Mutating a minibinder against SarZ

The starting design was a helical minibinder of 73 residues, set against the HTH-type transcriptional regulator SarZ. All structures and outcomes described here were computed, and no assay stands behind them.

Target sequence: MSSQHPHLTDQLCFAIYNSNRLLNQFYKKSLSPFGLTYTQYLVLLALWEKNGQSLQALGQKLNLASNTLTPLLRRLEDKGLLMRLRPEKDQRQLIVQLTDRGEKLQEEVEKVLNSCLSEVTFFSADKLRDMIKDQQDLAKALKEQN

Starting binder sequence: PLSREDLRRYYRNLHDPAAARRYFAFLARLFPSSPVVERHRRLFERVAGFPPEEARRVLREQFARELAAVEAQ

Structure prediction before any mutation:
């Protein structure tokens, strides 16, 4: 039985790399009317789920270091979508609160993105859910090794 | 305490009374000793008995005046 060298397209690492790059391009196009990057959108998703979170909580949820997250939050603040405030009782914390515009943006973005990925991929809702579960399982396993 | 820049951002993000109440609750939790919080607590108490449209008008006018005062500095 002969050994076969795996092609690039047989490698999980490339599949993830390429899908992420193409997904970033897809969301960049879809988010362009809102002036949002893909990473900024992920930050907003976390805040739409739970507003008024600390920088530390957001960093843990998004798996981003504070030095990466801080410039993202500053740019969103400059766009008028959130505020960053240090509580008077604990100046070490930085609390992130969506503005009214940032809260209302969720509905606007959801109208544009609601079926975009499903429509272009023709994946069922069940298939997308399974794909998400597989990615979550992989991330959990890799996080335990790090 | 709230900085001038924080106040400017706060007032600029007050577009309607429902948003103002949410931001007030948030701000009151973080800055319980702030004179701005105490002033707004009294303001919300004063308008609580007003018809909804009159309450909205009073709040919008007051917030616009306070923003103008912060920006004039």
């Amino acid at each position: 039985m002969s050994s076969q060298h795996p092609h690039l397209t047989d490698q999980l690492c490339f599949a993830i790399y390429n899908s992420n790059r193409l997904l970033n391009q897809f969301y960049k196009k879809s988010l362009s009317p809102f002036g949002l990057t893909y990473t900024q959108y992920l930050v907003l998703l976390a805040l739409w789920e739970k507003n008024g979170q600390s920088l530390q909580a957001l960093g843990q949820k998004l798996n981003l270091a504070s030095n990466t997250l801080t410039p993202l939050l500053r740019r969103l603040e400059d766009k008028g979508l959130l505020m960053r405030l240090r509580p008077e009782k604990d100046q070490r914390q930085l609390i992130v609160q969506l503005t009214d515009r940032g809260e209302k943006l969720q509905e606007e973005v959801e109208k544009v993105l609601n079926s975009c990925l499903s429509e272009v991929t023709f994946f069922s809702a069940d298939k997308l859910r399974d794909m998400i579960k597989d990615q979550q399982d992989l991330a959990k396993a890799l996080k335990e090794q790090n | 305490p709230l900085s001038r820049e924080d106040l400017r951002r706060y007032y600029r993000n007050l577009h309607d009374p429902a948003a103002a109440r949410r931001y007030f609750a948030f701000l009151a939790r973080l800055f319980p000793s702030s004179p701005v919080v105490e002033r707004h607590r009294r303001l919300f108490e004063r308008v609580a008995g007003f018809p909804p449209e009159e309450a909205r008008r009073v709040l919008r006018e007051q917030f616009a005046r306070e923003l103008a005062a912060v920006e004039a500095q």

The binder lay across the target's strands and neighboring loops. From its second helix, F26 rested on target L85, I95 and Q97, and L30 on target L85, P87 and I95, while the following loop reached target E88. Salt bridges joined binder R9 to target E77, binder D16 to target K104, and binder R22 to target D100 and E103. Each trial mutated the best binder so far, called the baseline.

1. The first trial changed E to D at position 5, in the first helix, where the glutamate had no steady contact with the target. Predicted binding was essentially unchanged, and the baseline stayed. The aspartate likewise made no lasting contact, although binder Y10 now touched target M83. Shortening a side chain outside the interface while keeping its charge apparently mattered little.

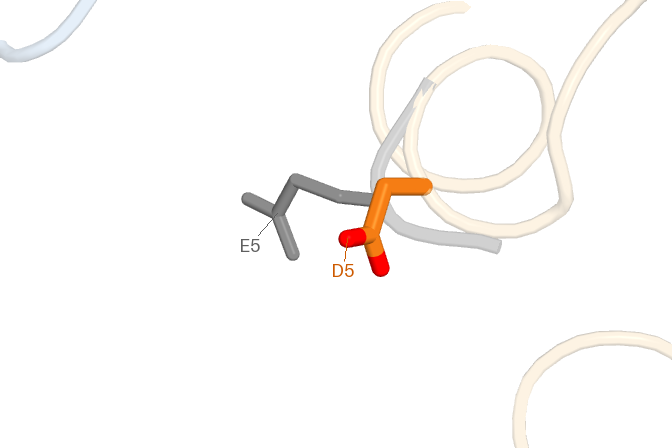
E to D at position 5, with no target residue near enough to draw; close-ups show old side chains in gray, new ones in orange and target residues in blue. In every panel, a dashed line is a polar contact in that particular model; the description keeps to bonds found in a majority of the models.

2. Two mutations were made in the second helix: F to W at position 26 and L to Q at position 27. The phenylalanine had rested on target L85, I95 and Q97, and the leucine had grazed L85. The pair was predicted to weaken binding and was dropped. The variant could not be placed reliably. A bulkier ring or a polar amide may have suited this largely nonpolar patch poorly.

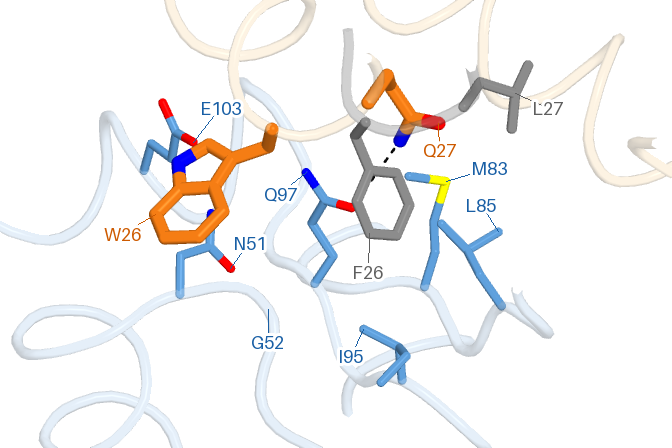
F to W at position 26 and L to Q at position 27, with target residues including M83, L85, I95 and Q97.

3. This trial combined L to M at position 27 with F to H at position 31. The leucine had only brushed target L85, while the loop phenylalanine lay against L85 and R86. The predicted effect was positive, and the variant became the baseline. In a shifted pose, M27 settled on target L85, and H31 touched L85 and E88 and hydrogen-bonded to the R86 backbone. Histidine offers a flat ring with polar nitrogens, which plausibly suited the loop, but either mutation could have contributed.

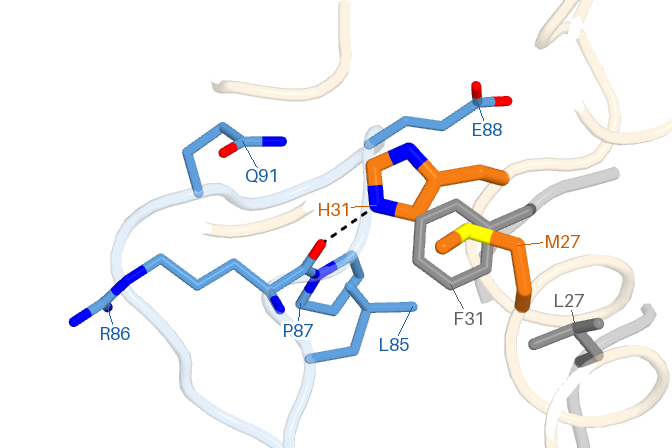
F to H at position 31 and L to M at position 27, beside target L85, R86, P87, E88 and Q91.

4. The mutations were R to F at position 9, R to E at position 22 and F to Y at position 26. Binder R9 had touched target E77 near the like-charged R84, R22 had bridged to D100 and E103, and F26 had covered M83, R84, L85, I95 and Q97. Predicted binding weakened sharply, so the baseline stood. No dependable pose emerged. Placing a glutamate opposite acidic residues was a likely liability, though its effect was not separated from the others.

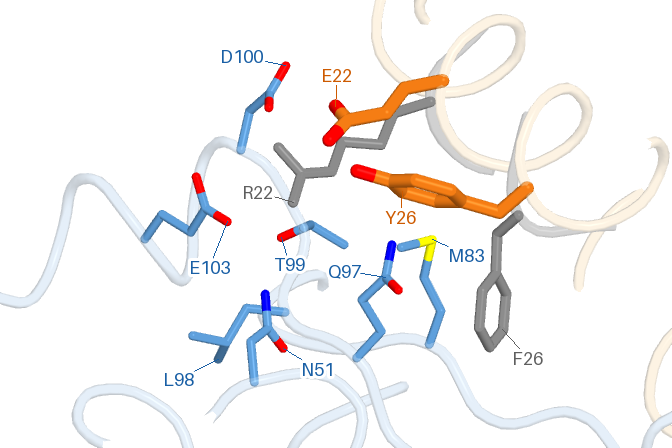
F to Y at position 26 and R to E at position 22, laid onto the earlier pose near target M83, Q97, D100 and E103.

5. Next came F to M at position 26, M to I at position 27 and E to Q at position 38. Binder F26 had spanned the target's strands, M27 had touched L85, and E38, in the third helix, had no steady partner. The predicted effect was negative, and none was kept. The pose moved: I27 still met target L85 and Q38 stayed free, but M26 reached only L85 and Q97. Losing the ring's broad coverage may explain the decline.

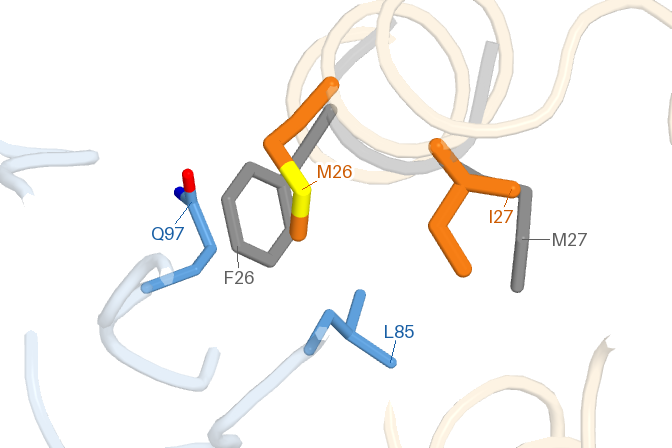
F to M at position 26 and M to I at position 27, with the old binder laid onto the new pose beside target L85 and Q97.

6. The trial paired N to Y at position 13 with F to I at position 26. The asparagine, in the first helix, had scarcely reached target E77, whereas the phenylalanine lay across the strands. The predicted effect was strongly negative, and the variant was discarded. Its placement was uncertain. A shorter, branched isoleucine may have been unable to replace the flat ring, although the tyrosine could also have interfered.

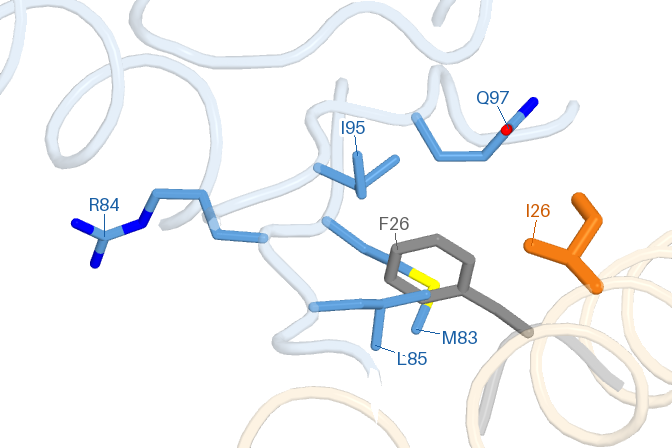
F to I at position 26, with target M83, R84, L85, I95 and Q97.

7. Here the mutations were R to D at position 9, Y to L at position 23 and M to V at position 27. The old side chains had touched target E77, M83 and L85, respectively. Together the mutations were predicted to strengthen binding, and all entered the baseline. The pose shifted, bringing binder L2, Y10 and N13 onto target L85, M83 and T99, respectively. Yet L23 and V27 barely reached the target, and D9 exchanged a like-charged neighbor, target R84, for another, E77. The new side chains' own contacts did not explain the gain.

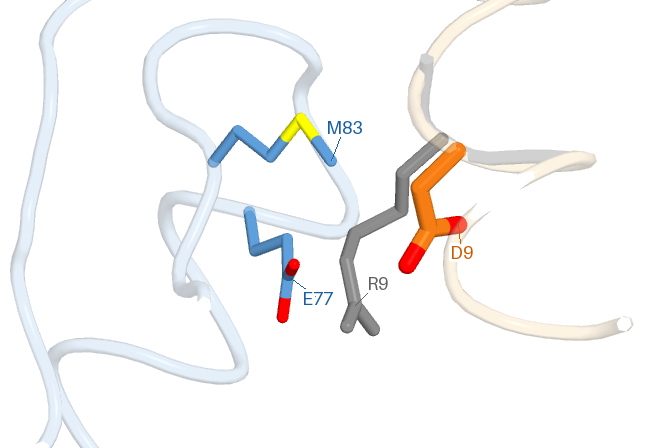
R to D at position 9, with the old binder laid onto the new pose near target E77 and M83.

8. A single mutation, L to S at position 14, altered a loop residue with no steady target contact. It was predicted to strengthen binding and was carried forward. The serine made no lasting contact either, and binder D16 lost its salt bridge to target K104. An effect on the loop's shape was possible, but the contacts offered no explanation.

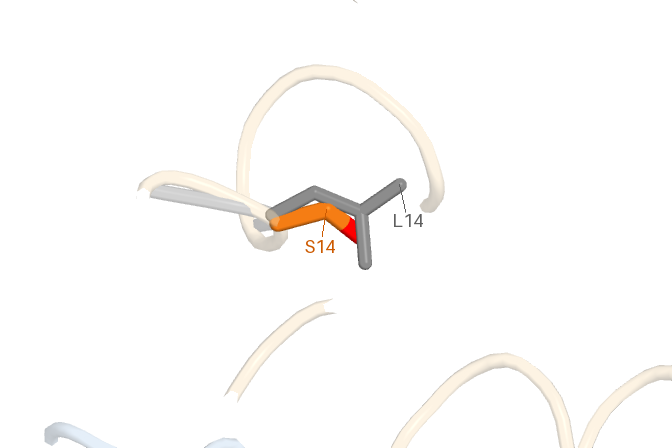
L to S at position 14, with no target residue close enough to draw.

9. This trial introduced E to D at position 5, D to F at position 9 and A to R at position 18. Binder D9 had touched target M83 close to the acidic E77, while E5 and A18 had no steady partners. The predicted effect was positive, giving a new baseline. Binder F9 spread over target E77, G80, L82, M83 and T99, and R18 formed a salt bridge with D100, despite lying near K104. D5 remained free. Relieved repulsion, wider packing and the new charge pair could all have helped. The presence of F9 here also suggested that it was not inherently harmful in trial 4.

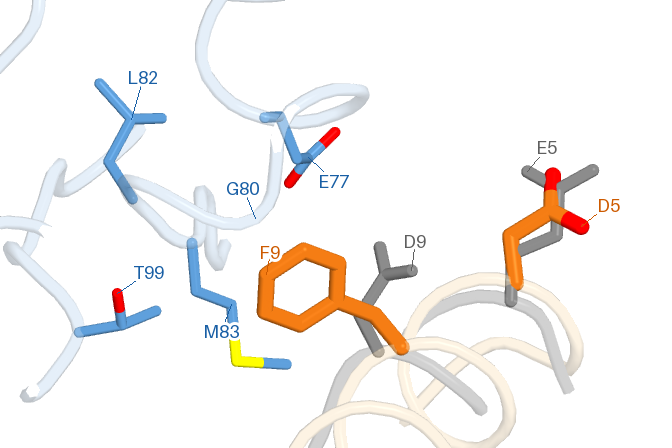
D to F at position 9 and E to D at position 5, with target E77, G80, L82, M83 and T99.

10. The mutations were F to R at position 9 and H to F at position 31. Binder F9 had covered the patch around target L82, and H31 had bonded to the R86 backbone and touched E88. Binding was predicted to weaken greatly, and the baseline was retained. R9 formed a salt bridge with target E77 but left the rest of the patch, while F31 touched L85 and E88 without the hydrogen bond. The salt bridge apparently could not offset these combined losses.

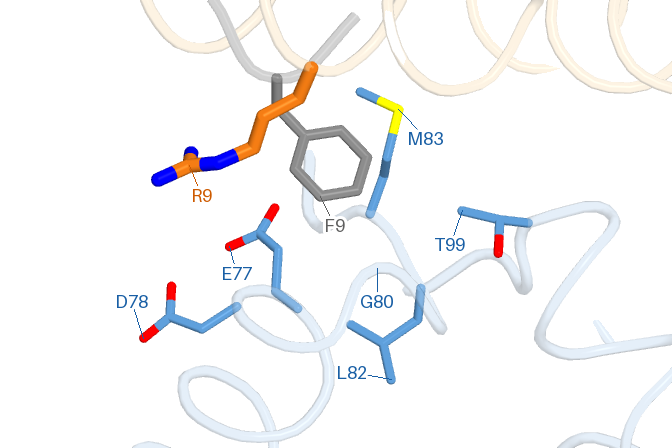
F to R at position 9, with target E77, D78, G80, L82, M83 and T99.

11. The next pair was D to S at position 6 and F to I at position 26. The aspartate, in the first helix, had rested on target L85, and the phenylalanine on M83, L85, I95 and Q97. A large negative effect was predicted, and both were rejected. No trustworthy pose was found. The resemblance to trial 6 pointed toward the lost ring, though neither trial changed it alone.

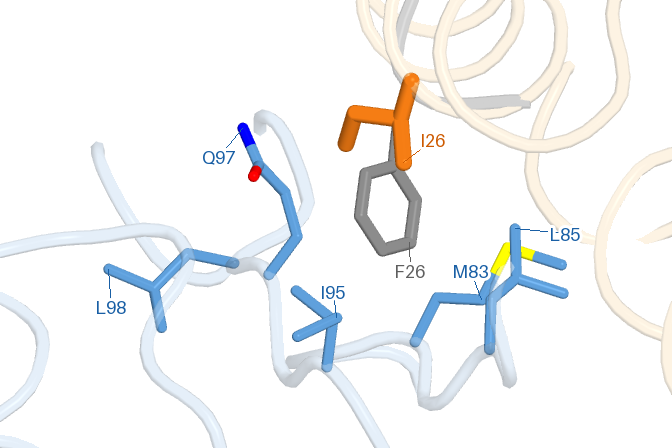
F to I at position 26, laid onto the earlier pose beside target M83, L85, I95, Q97 and L98.

12. The mutation V to L at position 27 lengthened a side chain that had touched target M83. The predicted effect was neutral, so valine stayed. Leucine reached both M83 and L85 on the target. The position seemed to accept either aliphatic residue, and the added contact brought no clear benefit.

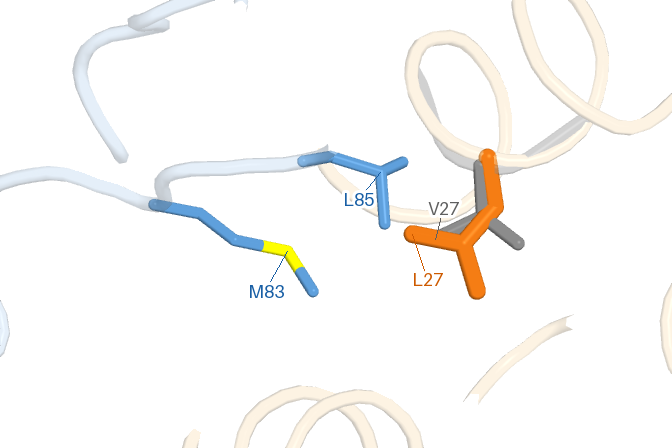
V to L at position 27, beside target M83 and L85.

13. The second helix received R to G at position 18, V to I at position 27 and L to R at position 30. Binder R18 had paired with target D100 and V27 had touched M83. L30 had lain on L85, P87 and I95, its backbone bonded to that of E88. Predicted binding fell steeply, and the baseline held. The variant had no reliable pose. Glycine removed a charged partner and can loosen a helix, while arginine brought charge to a nonpolar patch, so either might have been responsible.

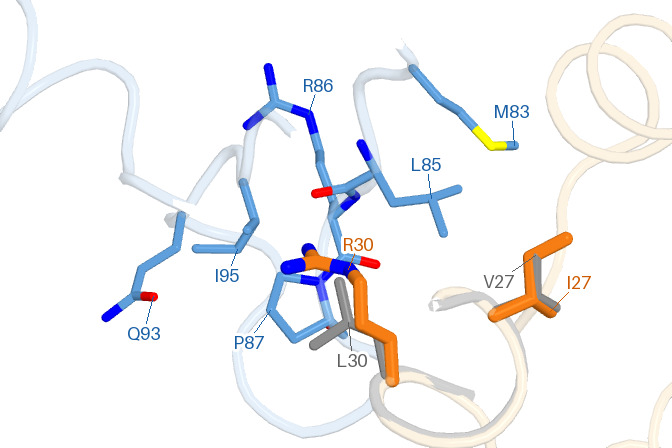
L to R at position 30 and V to I at position 27, laid onto the earlier pose near target M83, L85, P87 and I95.

14. This trial combined R to V at position 22, R to F at position 29 and P to A at position 32. Binder R22 had bridged to target D100 and E103, R29 had hydrogen-bonded to Q97, and the loop proline had touched E88. The set was predicted to weaken binding severely and was abandoned. The complex could not be modelled with confidence. Valine and phenylalanine cannot make the arginines' polar bonds, and alanine may have relaxed the loop, but the causes could not be separated.

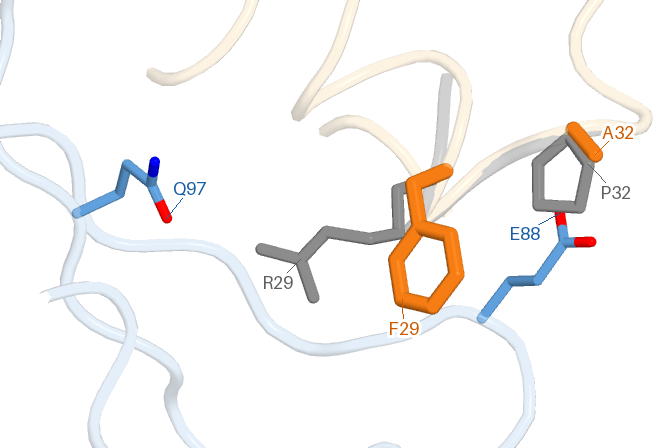
R to F at position 29 and P to A at position 32, laid onto the earlier pose with target E88 and Q97.

15. The mutations were F to R at position 9, R to H at position 18 and V to H at position 27. Binder F9 had covered the patch around target L82, R18 had paired with D100, and V27 had met M83. The predicted effect was strongly negative, leaving the baseline in place. R9 again held only target E77, H18 made a hydrogen bond to D100 in place of the salt bridge, and H27 touched M83 and L85. As in trial 10, reduced packing at position 9 was a likely contributor.

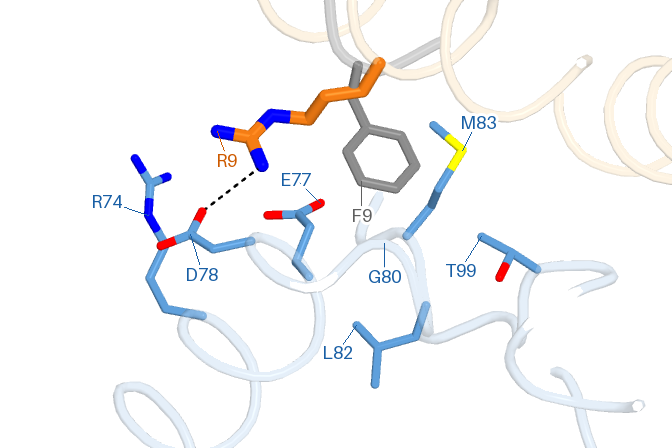
F to R at position 9, with target residues including E77, G80, L82, M83 and T99.

16. The mutation L to M at position 23 replaced a second-helix residue that had rested on target M83. It was predicted to weaken binding, and leucine was kept. Methionine touched target M83 and T99, and binder D6 also reached M83, but binder V27 lost its contact there. The longer, more flexible side chain may have disturbed the packing around that target residue.

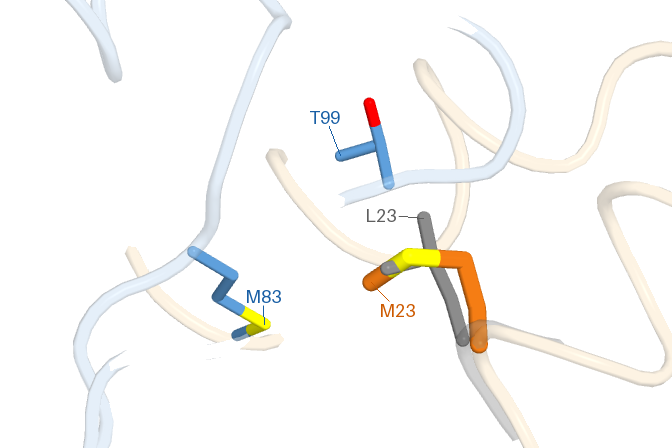
L to M at position 23, beside target M83 and T99.

The best design overall came from trial 9 and carried the mutations of trials 3, 7, 8 and 9. It was predicted to bind far more strongly than the start, with a confidently modelled interface.

Final binder sequence: PLSRDDLRFYYRNSHDPRAARRLFAFVARLHPSSPVVERHRRLFERVAGFPPEEARRVLREQFARELAAVEAQ

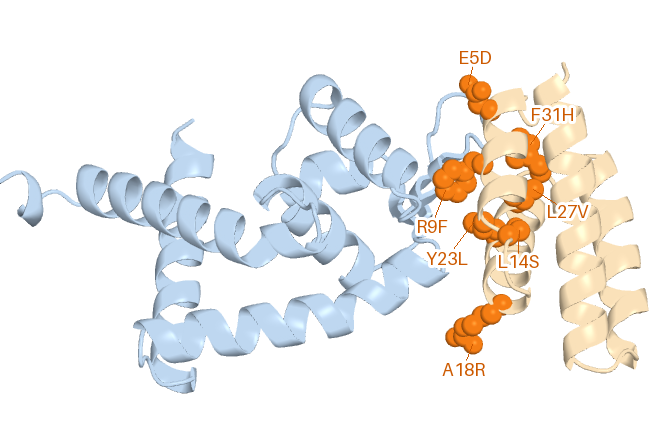
The whole final complex, with the target pale blue, the binder pale orange and side chains that differ from the start as orange spheres.

For this target, the predictions favored nonpolar coverage of the strands, bordered by polar bonds. Binder F26 and L30 covered the surface around target L85 and I95, and F9 covered the patch around L82 and M83. Near target M83, position 23 preferred leucine to methionine, while position 27 accepted valine or leucine. At the borders, the favored design had arginines at positions 18 and 22 facing target D100 and, for R22, E103. Binder R29 bonded to target Q97, H31 to the R86 backbone, and P32 and S33 met E88. Serine was preferred to leucine at position 14, for reasons that remained unclear.

The predictions argued against replacing F26, trading F9 for arginine, putting charge at position 30, or removing the arginines that faced the acidic patch. These cautions came from combined mutations, so they were less certain for any single residue. Added contacts alone were no guarantee of stronger predicted binding.